The binder covered a stretch of loop on the target, an NADPH-dependent FMN reductase-like domain-containing protein from unclassified Elusimicrobiota. This surface mixed basic, small polar and hydrophobic side chains, and extended to the edge of a helix. All structures and effects described here were predicted, and none came from a binding measurement.

Target sequence: MKLLAIYGSPRENGNTDILLNEAVKVAGTNKYAVEKLFIRDLNIKPCRGCRACDTTGNCVIFDDMTAKVYPLLETCDIVVISSPVFYYGLPGHLKCMIDRAQCFWAKKYLIKSQISNLKFEIERRGGFICAGATKGEKLFDGVRLTVKYFYDSFNIKYAEELFVRRVDQKGEVLAVDAVKDAYEFGKKITA

Starting binder, a 65-residue minibinder: SREQRARTEYALNTLREMASILDDAERRGDVPRAEGVRADIVEWAEVAQDEGNIDEATARRFTRR

Folding the sequences together gives this model.
Amino acid sequence: MKLLAIYGSPRENGNTDILLNEAVKVAGTNKYAVEKLFIRDLNIKPCRGCRACDTTGNCVIFDDMTAKVYPLLETCDIVVISSPVFYYGLPGHLKCMIDRAQCFWAKKYLIKSQISNLKFEIERRGGFICAGATKGEKLFDGVRLTVKYFYDSFNIKYAEELFVRRVDQKGEVLAVDAVKDAYEFGKKITA
Amino acid sequence: SREQRARTEYALNTLREMASILDDAERRGDVPRAEGVRADIVEWAEVAQDEGNIDEATARRFTRR
């Protein structure tokens, strides 16, 4: 069984990297092989809005989204995304990946591709780890919806979330003791 | 290069699949479907050419339908 860990932060070793690393420690003990993707290291062009994927579900752009991200999103049993909040949204580079899901939305809702094997008939689970610098009540409302509907395009159920407020500089999650919550998140998503 | 061959193969395989879907729609007399697929072929082939995955001659083979 495979878990895909998508590190959405543009900042290496930031707070959400720390949290996701802690969460995936549990995955190894629960017999999940962990695949890591760091969005900051991938060349993912933004969706052109061309709708050329409507007939086959194939995006015309051939880049790291095509070569690396789509295959893992199709085959992993669990997907977890980590990201900071930027302006009540996702960082731009991660949002490029999110928008490139359009071709899978077309596969699901326009083309209506069949589930081709037993693995795709089994519920796949998605998790979302997010951190923001403020304590506003609605800080995570937009990013939750964005990730939930991204997962929907890949037939992934939005199952677990961990939201951490009032962290900005690297390592501040250690001061708020969120690492323990990340471990418990990992236990829940791999149960 | 290996990467370039992969890009070209992906584009050709996708365009051939679209052409087959177009043929099917035309055989069934499904005019709205056929017109939609033709438009998709044109857009797909033009962007694939822009991205350097196929050359102009190759793109024209699919867009002349």

The site ran from the target's Lys45 to Phe62, with helical Thr66 alongside, and the binder met it with helices 1 and 2. Each trial made replacements in the baseline, the best binder up to that point.

## Trial 1: position 48

Ala48 to Val, in helix 2, was predicted to impair binding severely. The alanine had only grazed the target's Val60, and the variant could not be placed with confidence. Valine is larger and branches close to the backbone, so it may have crowded this spot or strained the helix. The starting design remained the baseline.

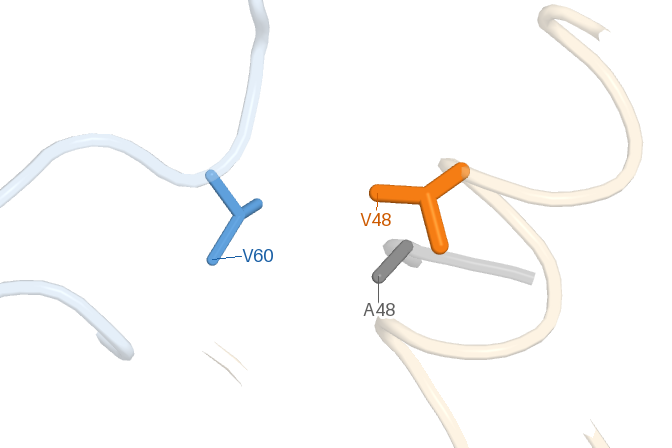
Ala48 to Val beside the target's Val60, with the old side chain in gray, the new one in orange and target residues in blue. Each close-up shows one of several predicted models, with close polar atoms joined by dashes; a bond that most other predictions lack is treated as absent in the text.

## Trial 2: positions 44 and 53

Trp44 to Phe in helix 2, together with Asn53 to Asp in a loop, was predicted to improve binding, and both were carried forward. Tryptophan had packed against the target's Ala52, Cys59 and Val60 and hydrogen bonded to the Asn58 backbone. Phenylalanine, lacking a ring NH, kept only the packing on Ala52 and Val60. The binder's residue 53 still brushed the target's Val60 but left Phe62. These reduced contacts did not explain the gain.

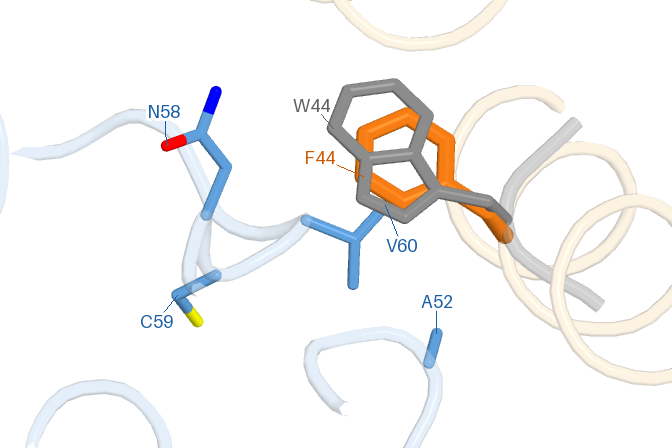
Trp44 to Phe with the target's Ala52, Asn58, Cys59 and Val60.

## Trial 3: positions 43 and 48

Combining Glu43 to Met with Ala48 to Val was predicted to impair binding greatly, and neither was kept. Glu43, in helix 2, had rested on the target's Cys50 and Ala52, but the variant had no reliable pose. Val48 had been damaging enough alone, so little could be learned about the methionine.

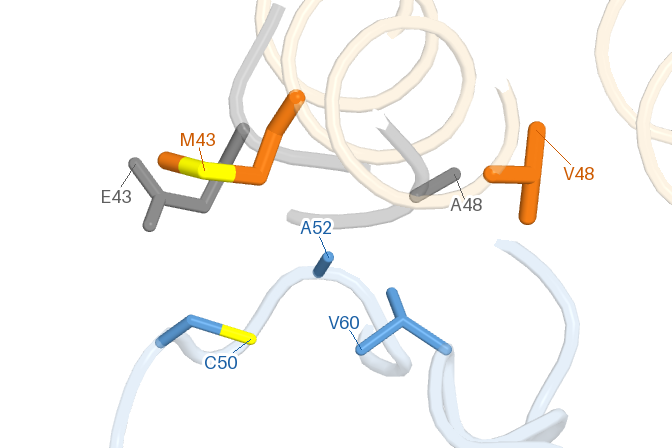
Glu43 to Met and Ala48 to Val near the target's Cys50, Ala52 and Val60.

## Trial 4: positions 37 and 43

Val37 to His and Glu43 to Trp, both in helix 2, were predicted to impair binding sharply and were discarded. Valine had packed on the target's Thr55, and glutamate on Cys50 and Ala52. No convincing complex formed with the rings in their place. Either might have been too bulky to lie against the loop.

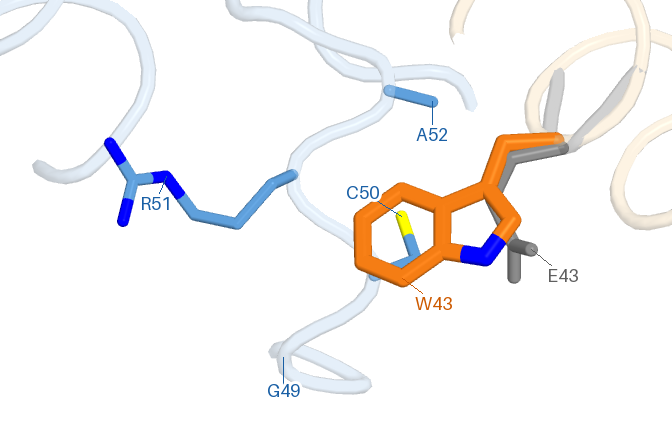
Glu43 to Trp, laid onto the earlier design's pose, with the target's Gly49, Cys50, Arg51 and Ala52.

## Trial 5: positions 40 and 50

With Asp40 to Gly and Asp50 to Glu in helix 2, predicted binding was heavily impaired, and the baseline stood. Asp40 had hydrogen bonded to the side chain and backbone of the target's Thr55, although it lay near the like-charged Asp54. The binder's Asp50 had formed a salt bridge with the target's Arg48. The variant's placement was uncertain. Glutamate preserved the charge, so glycine, which removes the hydrogen-bonding side chain and loosens helices, seemed the likelier cause.

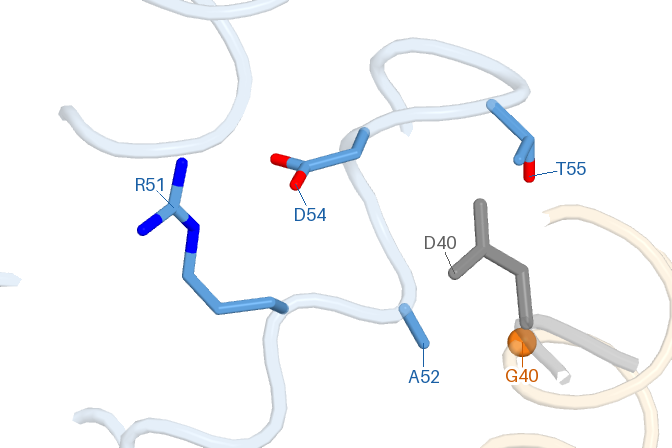
Asp40 to Gly beside the target's Arg51, Ala52, Asp54 and Thr55.

## Trial 6: positions 44 and 48

Phe44 to His, paired with Ala48 to Leu, was predicted to impair binding markedly, and both were dropped. The phenylalanine had lain on the target's Ala52 and Val60, with the alanine just reaching Val60. No dependable pose emerged. Histidine is polar for such a patch, while leucine, like valine before it, may have needed more room than the binder's position 48 offered.

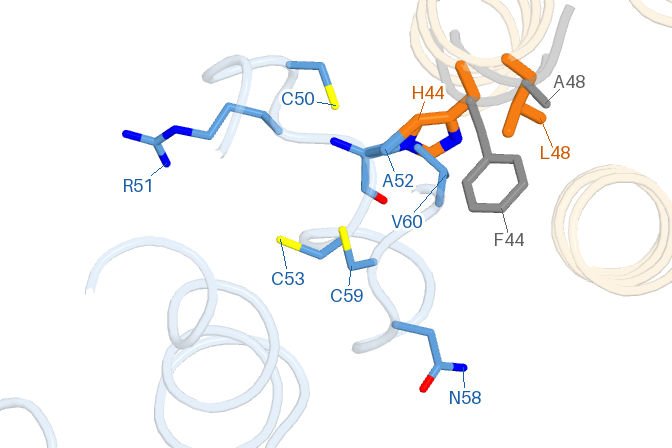
Phe44 to His and Ala48 to Leu with target residues including Ala52, Asn58, Cys59 and Val60.

## Trial 7: positions 10 and 50

A large impairment of binding was predicted for Tyr10 to Ser in helix 1 with Asp50 to Gln, so neither was retained. Tyrosine had packed against the target's Asn58, Phe62 and Thr66 and hydrogen bonded to the Cys59 backbone. Serine is too short to span that surface, and neutral glutamine cannot reproduce the salt bridge to the target's Arg48. Either loss could have left the variant without a settled pose.

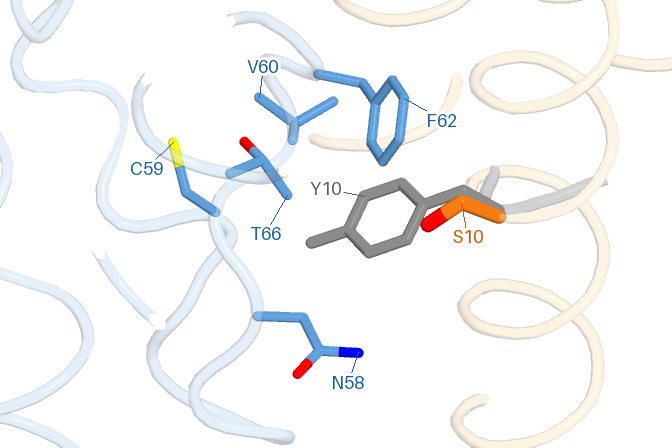
Tyr10 to Ser, laid onto the earlier design's pose, with the target's Asn58, Cys59, Val60, Phe62 and Thr66.

## Trial 8: position 18

On its own, Met18 to Phe in helix 1 was predicted to impair binding severely and was set aside. Methionine had packed on the target's Thr55, whereas the variant could not be positioned reliably. A flexible chain probably fitted here better than a broad, rigid ring.

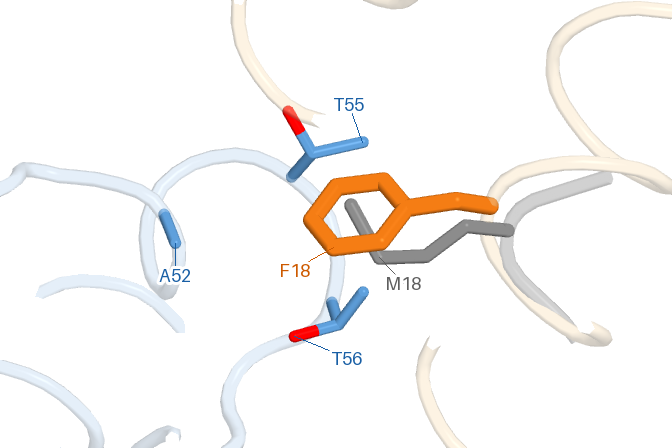
Met18 to Phe near the target's Ala52, Thr55 and Thr56.

## Trial 9: position 14

Thr14 to Asn, in helix 1, was predicted to improve binding and entered the baseline. Threonine had packed on the target's Thr56 and Asn58 and hydrogen bonded to Asn58. Asparagine kept only the hydrogen bond. Its amide, both a donor and an acceptor, may have suited this polar spot better, although no added contact accounted for the gain.

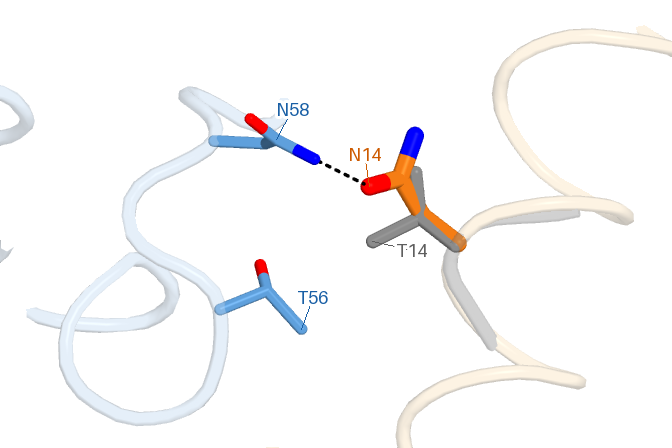
Thr14 to Asn with the target's Thr56 and Asn58.

## Trial 10: positions 17 and 18

Together, Glu17 to Met and Met18 to Phe in helix 1 were predicted to impair binding greatly, and the baseline was unchanged. Met17 lay on the target's Thr56 as glutamate had, and Phe18 extended the packing from Thr55 to Thr56. The binder's Asp40 was also no longer close to the target's Asp54. None of this explained the decline, but Phe18 had already fared badly alone.

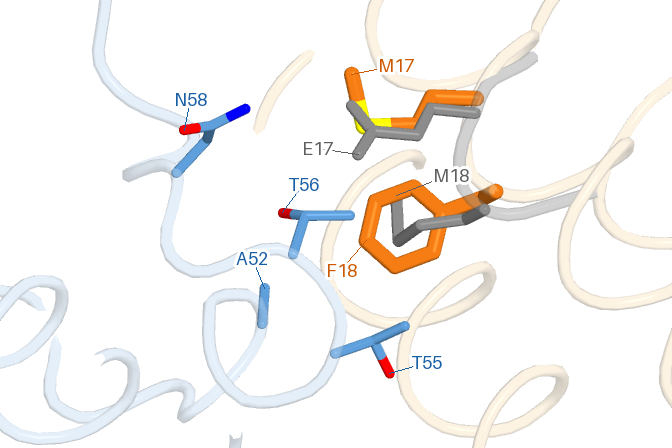
Glu17 to Met and Met18 to Phe beside the target's Ala52, Thr55, Thr56 and Asn58.

## Trial 11: position 51

Glu51 to Val, in helix 2, was predicted to impair binding sharply and was not kept. Glutamate had formed salt bridges with the target's Lys45 and Arg48, while valine made only glancing contact with Arg48. As the sole replacement, it suggested that this basic patch needed an acidic partner.

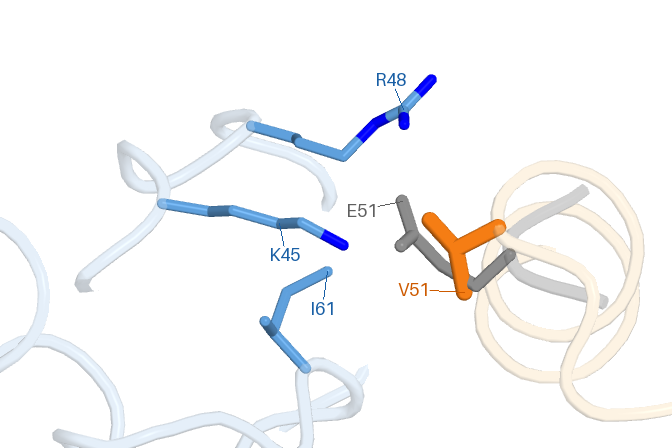
Glu51 to Val with the target's Lys45, Arg48 and Ile61.

## Trial 12: positions 18, 44 and 47

Met18 to Phe, Phe44 to Trp and Val47 to Ile were jointly predicted to impair binding heavily, and the set was discarded. Phe18 again reached the target's Thr55 and Thr56, and Trp44 added Cys59 to its packing on Ala52 and Val60. Ile47, in helix 2, touched the target's Arg48, Cys50 and Val60 just as valine had. Elsewhere, the binder's Asp40 no longer neighbored the target's Asp54, and Asp50 lost its salt bridge to Arg48. Given its earlier results, Phe18 was the main suspect.

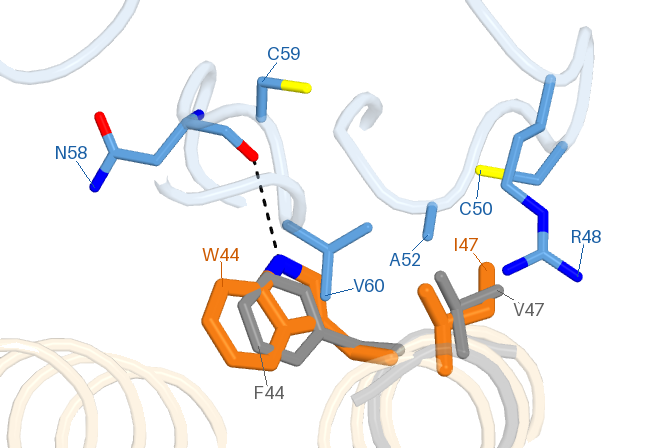
Phe44 to Trp and Val47 to Ile with the target's Arg48, Cys50, Ala52, Asn58, Cys59 and Val60.

## Trial 13: positions 40, 43 and 47

Asp40 to Asn, Glu43 to Ala and Val47 to Ile were predicted to improve binding, and all were carried forward. Asn40 kept a hydrogen bond to the target's Thr55, giving up the backbone bond and the packing there, but it no longer set a negative charge beside Asp54. Ala43 still rested on the target's Ala52, and Ile47 kept valine's partners. Relief of charge repulsion was a plausible reason, though no replacement was tested separately.

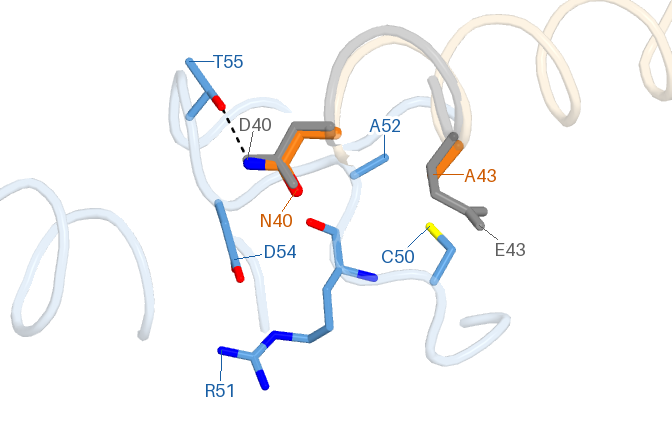
Asp40 to Asn and Glu43 to Ala near the target's Cys50, Arg51, Ala52, Asp54 and Thr55.

## Trial 14: positions 6 and 44

Ala6 to Val in helix 1, with Phe44 to Trp, was predicted to improve binding and gave a new baseline. Alanine had made no steady contact, whereas valine packed on the target's Phe62. Tryptophan covered the target's Asn58 and Cys59 as well as Ala52 and Val60. The binder's Asn14 also gained a hydrogen bond to the target's Thr56, and Met18 gained packing there. Broader coverage probably helped, but the credit could not be divided, particularly as Phe44 had belonged to an earlier improvement.

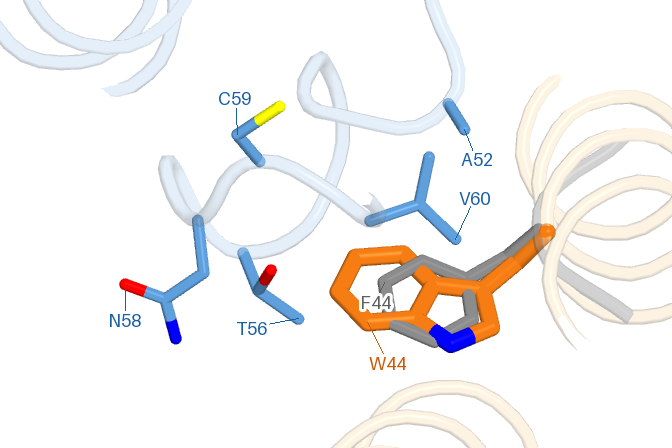
Phe44 to Trp with the target's Ala52, Thr56, Asn58, Cys59 and Val60.

## Trial 15: positions 7, 17 and 40

Predicted binding was severely impaired by Arg7 to Tyr, Glu17 to Asp and Asn40 to Glu, and none was adopted. Arg7, in helix 1, had packed on the target's Phe62, Glu17 had lain on Thr56, and Asn40 had hydrogen bonded to Thr55. The variant lacked a trustworthy pose. Glu40 may have restored repulsion with the target's Asp54 on a longer side chain, but the other replacements could also have been responsible.

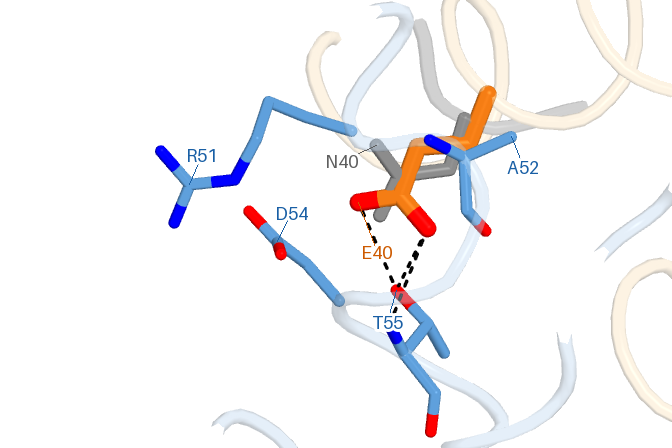
Asn40 to Glu beside the target's Arg51, Ala52, Asp54 and Thr55.

## Trial 16: positions 17 and 47

Glu17 to Asn with Ile47 to Val was predicted to leave binding essentially unchanged, so the baseline stayed. The shorter Asn17 only skimmed the target's Thr56, and the binder's Asn14 and Met18 lost their contacts with that residue. Val47 packed on the target's Arg48, Cys50 and Val60 as isoleucine had. Unless opposing effects cancelled, neither these Thr56 contacts nor isoleucine's extra carbon mattered much.

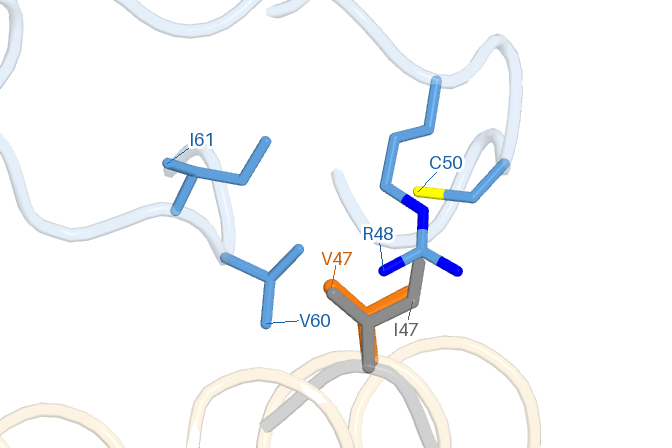
Ile47 to Val with the target's Arg48, Cys50, Val60 and Ile61.

## What the predictions favored

The best design came from trial 14. It was predicted to bind far better than the start, with a confidently modelled interface. It carried Ala6 to Val, Thr14 to Asn, Asp40 to Asn, Glu43 to Ala, Val47 to Ile and Asn53 to Asp, while position 44 had returned to tryptophan.

Final binder: SREQRVRTEYALNNLREMASILDDAERRGDVPRAEGVRANIVAWAEIAQDEGDIDEATARRFTRR

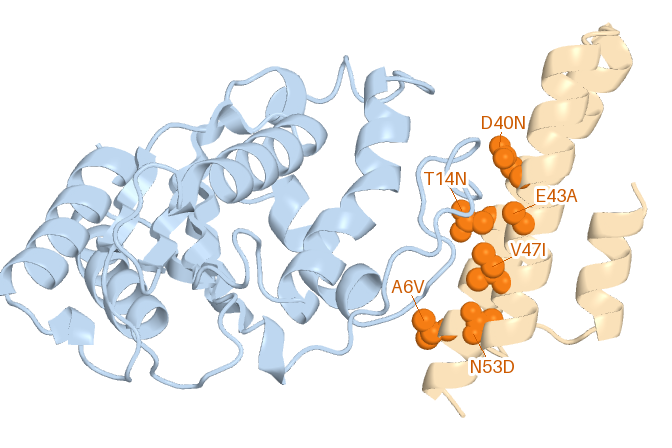
The final complex, with the target in pale blue, the binder in pale orange and side chains that differ from the start as orange spheres.

Over the target's Ala52, Cys59 and Val60, the predictions favored Trp or Phe at binder position 44, flanked by Ile or Val at 47 and a compact Ala43. The target's Phe62 was covered by the binder's Val6, Arg7 and Tyr10, whose hydroxyl could also bond to the Cys59 backbone. The basic Lys45 and Arg48 called for acidic partners, most clearly Glu51, with Asp50 alongside.

Around the target's Asp54, Thr55, Thr56 and Asn58, the predictions favored neutral amides at binder positions 14 and 40 for hydrogen bonding, and a flexible Met18 for packing, supported by Ile21 and Val37.

The clearest things to avoid in the binder were Phe at 18, enlarging Ala48 and trading the charge at 51 for a hydrophobic group. Ser10, His37, Gly40, Glu40, Trp43 and His44 were also disfavored, though only in combinations, which left their individual effects uncertain.